# Point Substitutions in an Antibody Fv Directed at Ribonuclease P Protein

The target was the ribonuclease P protein component from the Microgenomates group.

Target sequence: MILSSSYRLKTSKRIEEVKANGSFIQNPNFGVCIVKRGDNDNSKFAFVVSTKISKGAVHRNRINRSLHEGVRRSMYKVPKGYDFVFLAKRVLDKKSTEEIIRDVESFFAGLKL

Starting Fv, numbered sequentially along each chain: VH: QVQLQESGPGLVKPSETLSLTCTVSGFSVDDYDLHWVRQAPGKGLEWLGVILSGGSTFYNTPFTSRLTISVDTSKNQFSLKLSSVTAADTAVYYCARVEEYDIAHWGQGTLVTVSS VL: EIVLTQSPDFQSVTPKEKVTITCRASQSVGKNLHWYQQKPDQSPKLLIKHASTLVSGIPSRFSGSGSGTDFTLTINSLEAEDAATYYCQQSKRLIQTFGQGTKLEIK

A model of the two together, with the target as the first chain:
């Protein structure tokens, strides 16, 4: 399921800003760039799933939806006022939807901002 | 055993494209984040960019318009292209693999001279 | 951009002396600061990771300390083979940077 628009980074400019200036945290499944905005509005997310991960659009869309769902299930743990950019890694092409969701849940369970 | 080896032309003419290949062994280019770093003669280390295992690339600010890093999985190689070179691009070029955040594995380096 | 400034740029040192090299970051990098040694005509070699963790195989005379913006590499009893250039590197951001280097020479 795709996150509602209130939880999405909306512009390429903002996404590039978060990538350039954000704190970078990574694990075997993805990297995450994180910027604190300094407000108390919803945290917002973007997900980068490049053609290098898989040339098949169906596979990339599945990975993207799985990342969105993992964040949605983890939202109650996410502090407000942050922008996140997830950078998917190639290993996700080999993982099931449920495995990807668990990987995102595990990331937020260990996150210390 | 993890090994990285740079290869490519040692001499490139101004305004042309510098193209280098890093051949790796002991791991798959798909599974790791891969970096290029250079060092002009007598100068310090300059980080050029990275390609993440998912194909996302990030380039140091001065190079965003000229630098391309790519992966060839079938040959277990990754490459650097730097367009519109000048004498300022003369350097030893290193390919490197990051364990997590630290650059633990470096190639031996290859000197590229930009000269007419 | 996170700028790393090393001090000193150059130091002439006597064997067996204690040597201290500093790295200052323009903004906090936490513990995401790493130290490298480079001898002439060689690739850089990782010495210290995450500010203070000594890499396996590196002599115990090397140590690192610091957090946030101020970091120190220490060589407790300099040996002749330690004549080299030393670099700090931050990995707090995806776009990484190195310090300008500190060259140690033997007196």
């Amino acid at each position: 399921m795709i996150l509602s628009s209130s939880y999405r980074l909306k512009t390429s400019k903002r996404i590039e800003e978060v990538k350039a200036n954000g704190s970078f945290i990574q694990n075997p499944n993805f990297g995450v760039c994180i910027v604190k905005r300094g407000d108390n509005d919803n945290s917002k997310f973007a997900f980068v799933v490049s053609t290098k991960i898989s040339k098949g659009a169906v596979h990339r869309n599945r990975i993207n939806r799985s990342l969105h769902e993992g964040v949605r299930r983890s939202m109650y743990k996410v502090p407000k006022g942050y922008d996140f950019v997830f950078l998917a890694k190639r290993v996700l092409d080999k993982k099931s939807t449920e495995e990807i969701i668990r990987d995102v849940e595990s990331f937020f369970a260990g996150l210390k901002l | 055993q993890v090994q990285l080896q740079e290869s490519g032309p040692g001499l490139v003419k101004p305004s042309e494209t510098l193209s280098l290949t890093c051949t790796v062994s002991g791991f798959s280019v798909d599974d790791y984040d891969l970096h290029w770093v250079r060092q002009a003669p007598g100068k310090g280390l300059e980080w050029l960019g990275v390609i993440l295992s998912g194909g996302s690339t990030f380039y140091n600010t001065p190079f965003t318009s000229r630098l391309t890093i790519s992966v060839d999985t079938s040959k277990n190689q990754f490459s650097l292209k730097l367009s519109s070179v000048t004498a300022a691009d003369t350097a030893v070029y290193y390919c490197a693999r990051v364990e997590e955040y630290d650059i633990a594995h470096w190639g031996q380096g290859t000197l590229v001279t930009v000269s007419s | 951009e996170i700028v790393l400034t090393q001090s000193p740029d150059f130091q002439s040192v006597t064997p067996k002396e204690k040597v201290t090299i500093t790295c200052r970051a323009s903004q906090s990098v936490g513990k995401n600061l790493h130290w490298y040694q480079q001898k002439p005509d060689q690739s850089p070699k990782l010495l210290i990771k995450h500010a203070s963790t000594l890499v396996s195989g590196i002599p115990s005379r090397f140590s690192g300390s610091g957090s946030g913006t101020d970091f120190t590499l220490t060589i407790n009893s300099l040996e002749a083979e330690d004549a080299a250039t030393y670099y700090c590197q931050q990995s707090k951001r995806l776009i990484q940077t190195f310090g300008q280097g500190t060259k140690l020479e033997i007196k």

All structures and binding outcomes were predicted from modelled interfaces, and none was measured.

## 1. Heavy-chain D33W

The first mutant placed tryptophan at heavy-chain D33, a CDR-H1 aspartate that formed a salt bridge with target K89. The variant showed far poorer predicted binding than the starting design, which remained the incumbent. The tryptophan could not be placed reliably, so its contacts were uncertain. Removing an acid beside a lysine and adding a bulky ring may both have contributed.

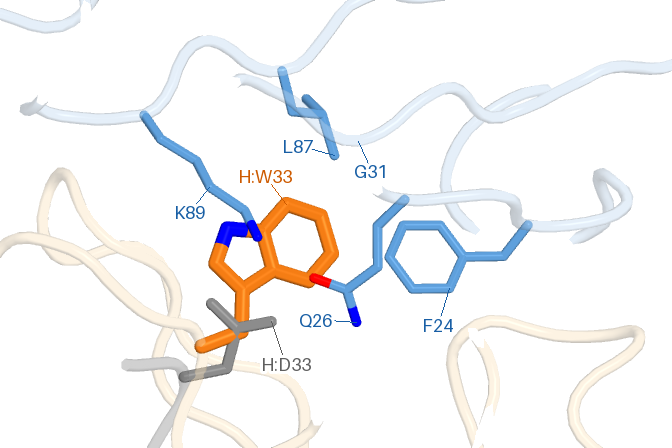
Heavy-chain D33W near target F24, Q26, L87 and K89, with the old side chain gray, the new one orange and target residues blue. Here and below, any dashes link polar atoms that lie close in one sampled model; some don't hold up in repeat predictions, and the text doesn't count them.

## 2. Heavy-chain S56N

Heavy-chain S56 in CDR-H2, which grazed the target strand residues V48 and L87, was changed to asparagine. Predicted binding stayed about where it was, and the incumbent was kept. The longer side chain rested against L87, but a polar amide probably gained little from a hydrocarbon surface.

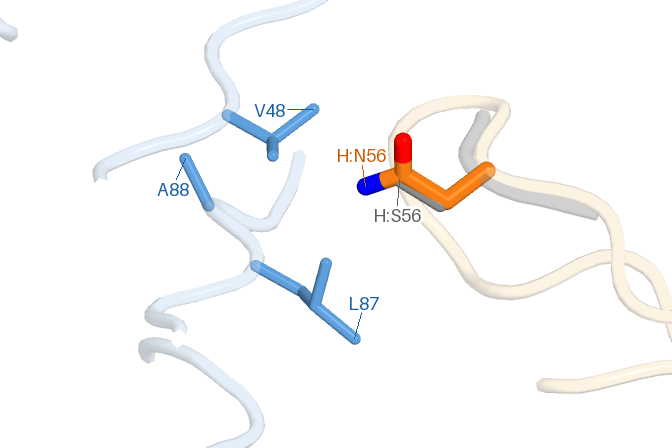
Heavy-chain S56N with target V48, L87 and A88.

## 3. Heavy-chain S53D

Aspartate replaced heavy-chain S53, a CDR-H2 residue in marginal contact with target K89 and R90. The substitution greatly strengthened predicted binding, and the mutant became the incumbent.

D53 packed against K89 and hydrogen-bonded to the backbone of R90. Elsewhere, heavy-chain D33 exchanged its K89 salt bridge for a hydrogen bond to target Q26, heavy-chain F58 gained contact with target A20, and both F58 and heavy-chain L52 lost their packing against target L87. A short carboxylate probably suited this site because it could accept a backbone hydrogen bond while lying beside two basic residues.

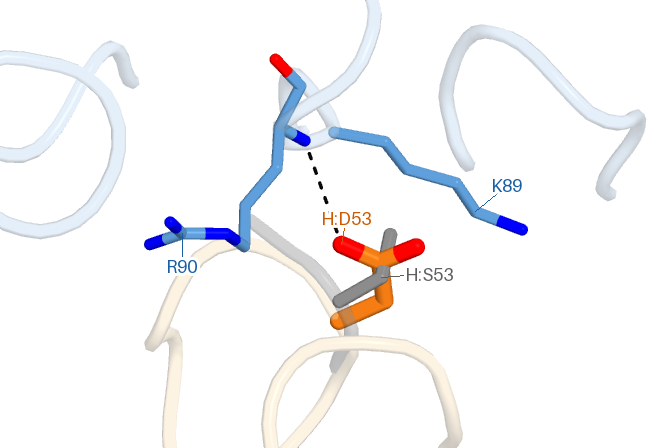
Heavy-chain S53D with target K89 and R90.

## 4. Heavy-chain F58D

The ring of heavy-chain F58 in CDR-H2 lay against the target helix residues K19 and A20, and this mutant exchanged it for a carboxylate. Its computed affinity came out far behind that of the incumbent, and it was set aside. Although heavy-chain T57 gained a backbone hydrogen bond to K19, D58 sat close to target E16. Repulsion between the two acids was the likely cost.

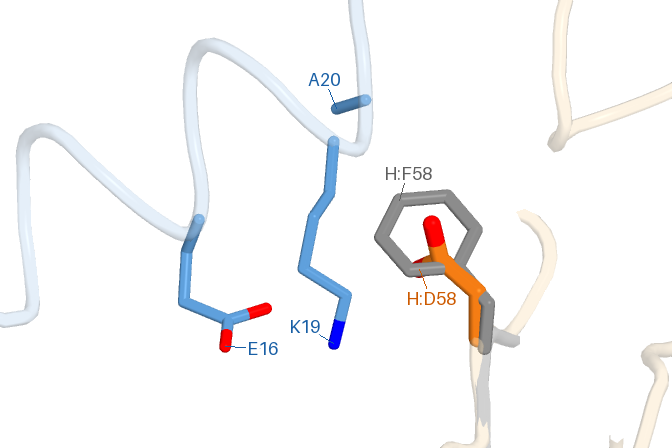
Heavy-chain F58D with target E16, K19 and A20.

## 5. Heavy-chain L52V

Heavy-chain L52 in CDR-H2, which now only brushed target L87, was shortened to valine. In the presence of L52V, modelled binding appeared diminished, so leucine was retained. Valine made no lasting contact with the target. Heavy-chain F58 shifted from target A20 to L87, and heavy-chain D33 lost its hydrogen bond to target Q26, suggesting that the longer leucine had helped to position its neighbours.

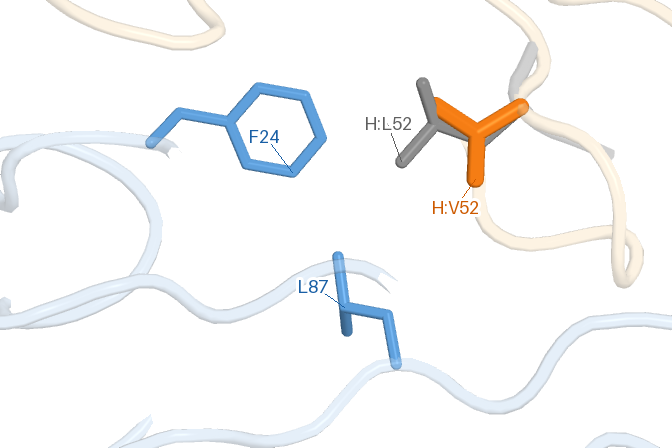
Heavy-chain L52V with target F24 and L87.

## 6. Heavy-chain F58A

Alanine replaced heavy-chain F58, removing the ring that lay against target K19 and A20. Predicted binding improved, and heavy-chain S53D/F58A became the incumbent.

A58 had no stable target contact, but heavy-chain T57 gained a backbone hydrogen bond to K19. The same bond had appeared with F58D, so removing the ring may have let the backbone approach the helix. Alanine presumably allowed this without the penalty of a negative charge beside target E16.

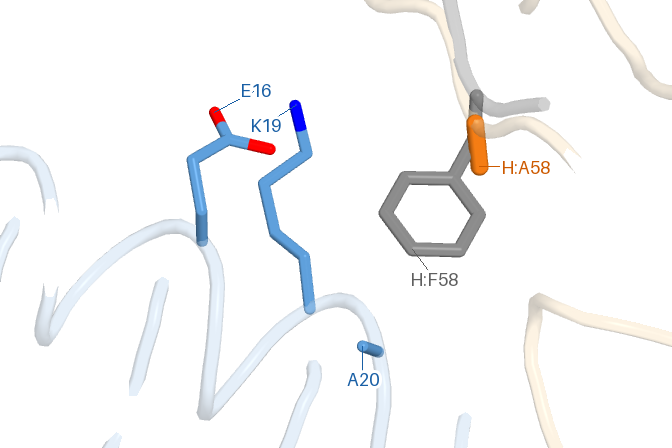
Heavy-chain F58A with target E16, K19 and A20.

## 7. Heavy-chain D30R

This substitution reversed the charge of heavy-chain D30 in CDR-H1, which packed against target R90 and formed a salt bridge with it. The variant showed essentially unchanged predicted binding and was not adopted. R30 still lay against R90 and made a backbone hydrogen bond to it, which may have offset the lost salt bridge and the proximity of two positive charges.

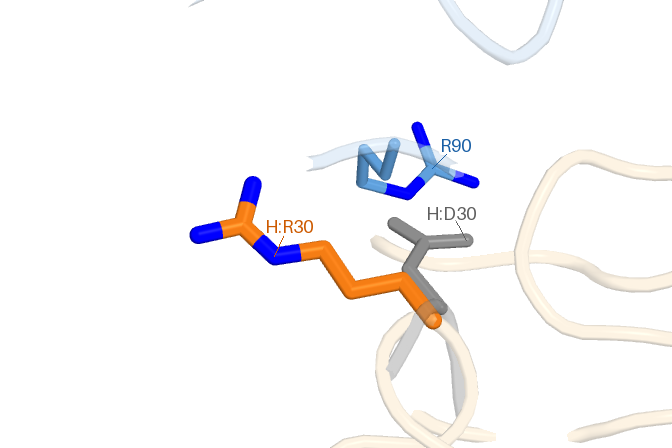
Heavy-chain D30R with target R90.

## 8. Light-chain S91N

Light-chain S91 in CDR-L3, which had no persistent contact with the target, was changed to asparagine. Predicted binding went up, and the substitution joined heavy-chain S53D/F58A in the incumbent.

N91 did not engage the target either. Heavy-chain Y101 gained packing against target N27, as did light-chain L94 against target K19, while heavy-chain E100 and Y101 lost their hydrogen bonds to target Q26. An indirect adjustment of CDR-L3 and CDR-H3 was plausible, but these mixed changes did not clearly explain the gain.

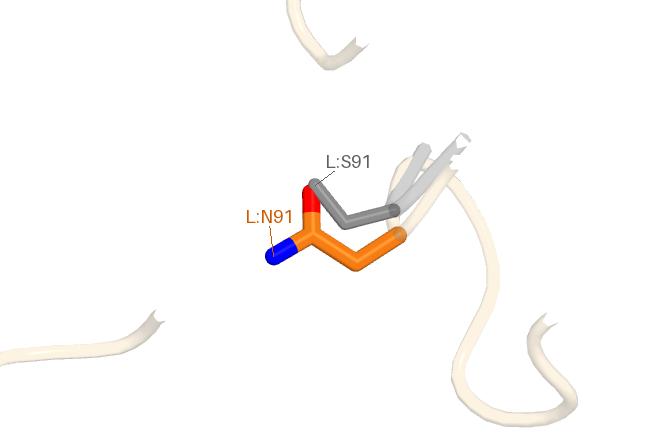
Light-chain S91N, with no target residue near enough to be drawn.

## 9. Heavy-chain D31N

Heavy-chain D31 in CDR-H1, at the edge of contact with target R90, was converted to its neutral amide. The substitution left computed binding about the same, and the incumbent stood. N31 was equally peripheral to R90, suggesting that the charge here had contributed little.

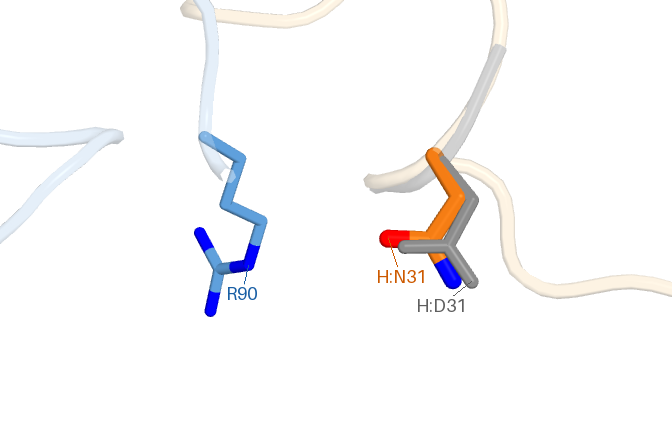
Heavy-chain D31N with target R90.

## 10. Light-chain R93L

Leucine replaced light-chain R93, a CDR-L3 residue that lay against target N21 and hydrogen-bonded to its backbone. The mutant's predicted affinity came out roughly even with that of the incumbent, which was kept. L93 made only glancing contacts from target A20 through F24. The arginine's interactions were apparently dispensable, perhaps because water could take over an exposed hydrogen bond.

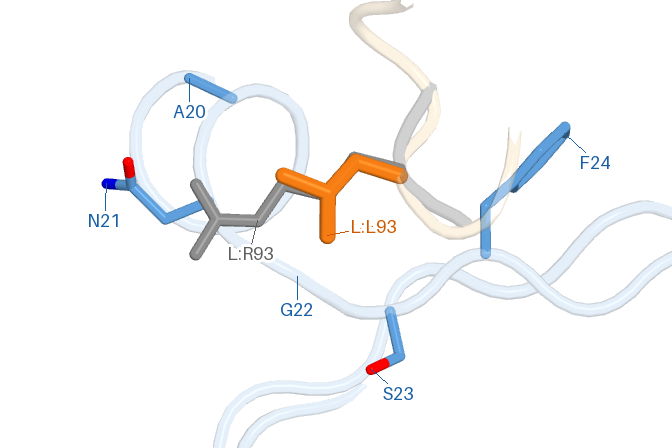
Light-chain R93L with target A20, N21, G22, S23 and F24.

## 11. Light-chain K92Q

Light-chain K92 in CDR-L3, whose backbone was hydrogen-bonded to that of the target strand residue F24, was changed to glutamine. With K92Q present, modelled binding appeared unaffected, and lysine was retained. Q92 preserved the backbone bond and added a hydrogen bond to target S23, which may have done little more than repay the cost of displacing water.

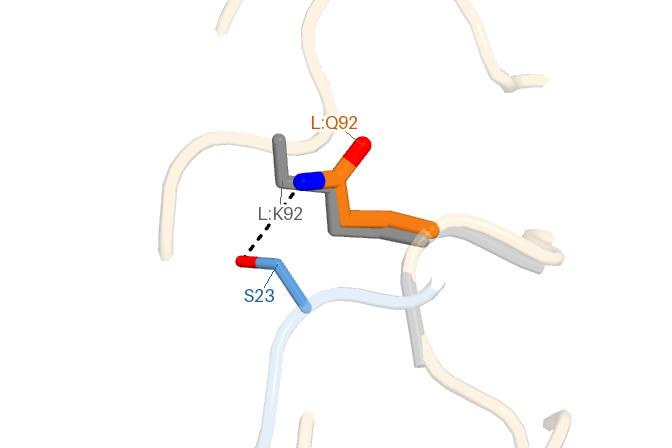
Light-chain K92Q with target S23.

## 12. Heavy-chain S56V

Heavy-chain S56, which by this stage packed against target L87, was replaced with valine. Predicted binding was essentially unaffected, and the incumbent remained. V56 met the same leucine and gained no other partner, so greater hydrophobicity alone seemed to offer little here.

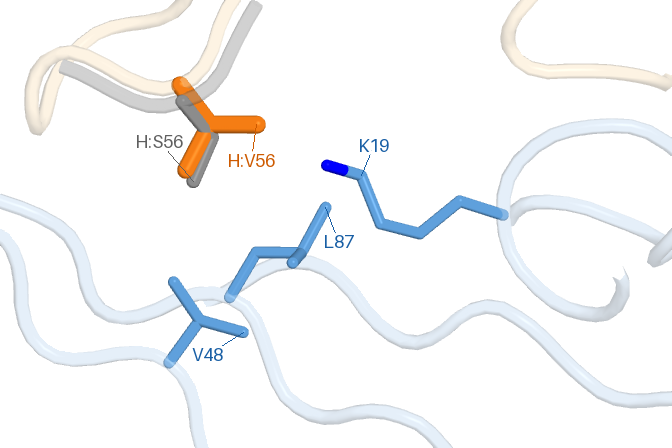
Heavy-chain S56V with target K19, V48 and L87.

## 13. Heavy-chain D53Y

Tyrosine replaced heavy-chain D53, which lay against target K89 and hydrogen-bonded to the backbone of target R90. The variant showed far poorer predicted binding and was discarded. Y53 packed against both basic residues but lacked the hydrogen bond and the negative charge. Since serine had also been much less favourable than aspartate, the position appeared to reward the carboxylate more than contact area.

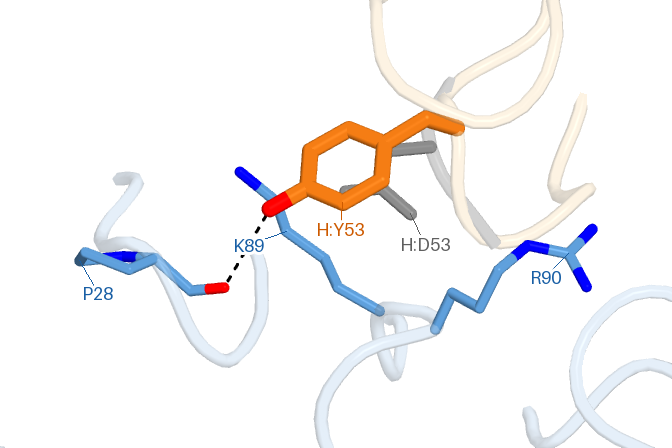
Heavy-chain D53Y with target P28, K89 and R90.

## 14. Heavy-chain G55Q

Heavy-chain G55 in CDR-H2, which lightly touched target S50 and K52, was changed to glutamine. Computed binding went down, and glycine was kept. Q55 packed against the target helix residues K52 and I53 and hydrogen-bonded to the I53 backbone, but heavy-chain D53 lost its bond to the backbone of target R90. Accommodating a side chain probably displaced the loop, sacrificing an interaction worth more than those gained.

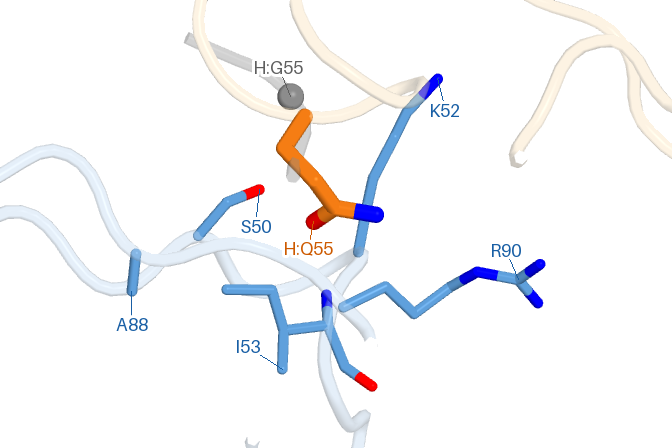
Heavy-chain G55Q with target S50, K52, I53 and R90.

## 15. Light-chain K92R

Arginine replaced light-chain K92, which engaged target F24 backbone to backbone. The substitution left predicted binding effectively unchanged and was not carried forward. R92 made the same bond, consistent with an interaction that depended little on whether the side chain was lysine, glutamine or arginine.

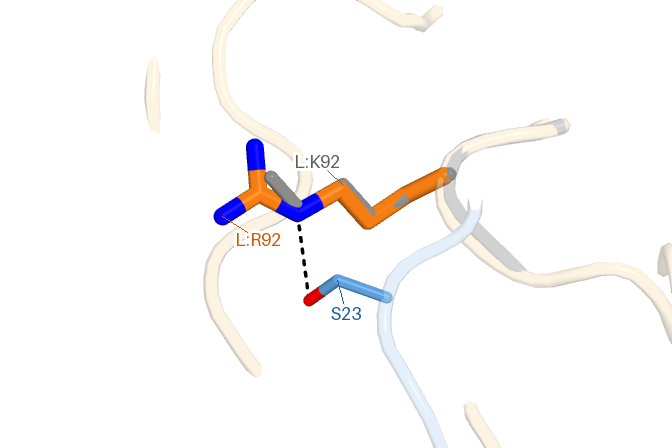
Light-chain K92R with target S23.

## 16. Heavy-chain S56I

Heavy-chain S56, in contact with target L87, was enlarged to isoleucine. Set against the incumbent, the mutant's computed affinity came out about even, and serine was retained. I56 reached target V48 as well as L87. Together with the asparagine and valine mutants, this suggested a tolerant position where extra packing earned little.

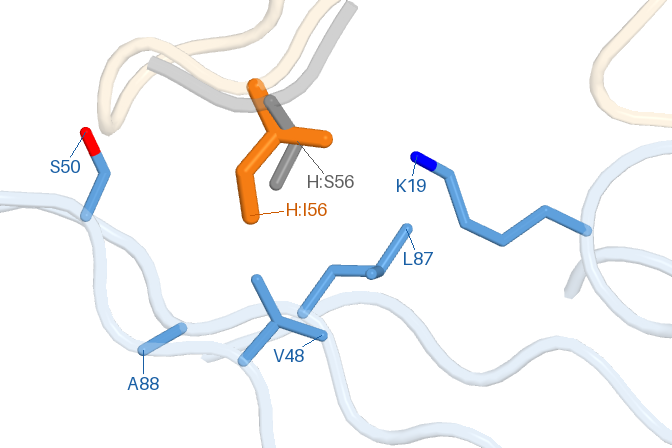
Heavy-chain S56I with target K19, V48, S50, L87 and A88.

## The highest-ranked design

The best design of the series combined heavy-chain S53D/F58A with light-chain S91N. Its predicted binding was far better than that of the starting Fv, and its interface was modelled with confidence.

Final sequence: VH: QVQLQESGPGLVKPSETLSLTCTVSGFSVDDYDLHWVRQAPGKGLEWLGVILDGGSTAYNTPFTSRLTISVDTSKNQFSLKLSSVTAADTAVYYCARVEEYDIAHWGQGTLVTVSS VL: EIVLTQSPDFQSVTPKEKVTITCRASQSVGKNLHWYQQKPDQSPKLLIKHASTLVSGIPSRFSGSGSGTDFTLTINSLEAEDAATYYCQQNKRLIQTFGQGTKLEIK

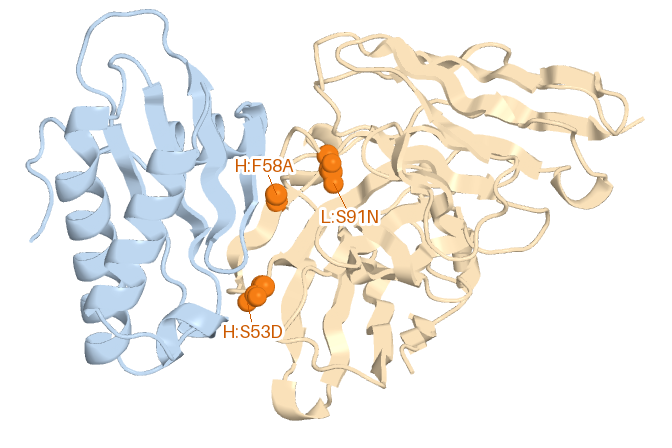
The final complex, with the target pale blue, the binder pale orange and the side chains that differ from the start as orange spheres.

## What the predictions favoured

The predictions were especially sensitive to CDR-H2. They favoured a short acid at heavy-chain 53, against target K89 and the R90 backbone, and a small neutral residue at heavy-chain 58, beside the backbone bond from T57 to target K19. They also preferred heavy-chain L52, which finally rested on target F24, and heavy-chain G55, both probably for their effect on neighbouring contacts.

Heavy-chain Y101 covered target Q26 and N27, light-chain L94 met target K19, F24 and C33, and light-chain I95 met target A20, although none of these positions was varied. Asparagine was preferred to serine at light-chain 91 despite making no direct contact. Heavy-chain 30, 31 and 56 and light-chain 92 and 93 tolerated every substitution tried, with light-chain 92 keeping its backbone bond to target F24.

The predictions disfavoured large aromatics in place of the aspartates at heavy-chain 33 and 53, an acid near target E16, a shorter side chain at heavy-chain 52, and new contacts gained at the expense of the bond between heavy-chain D53 and target R90.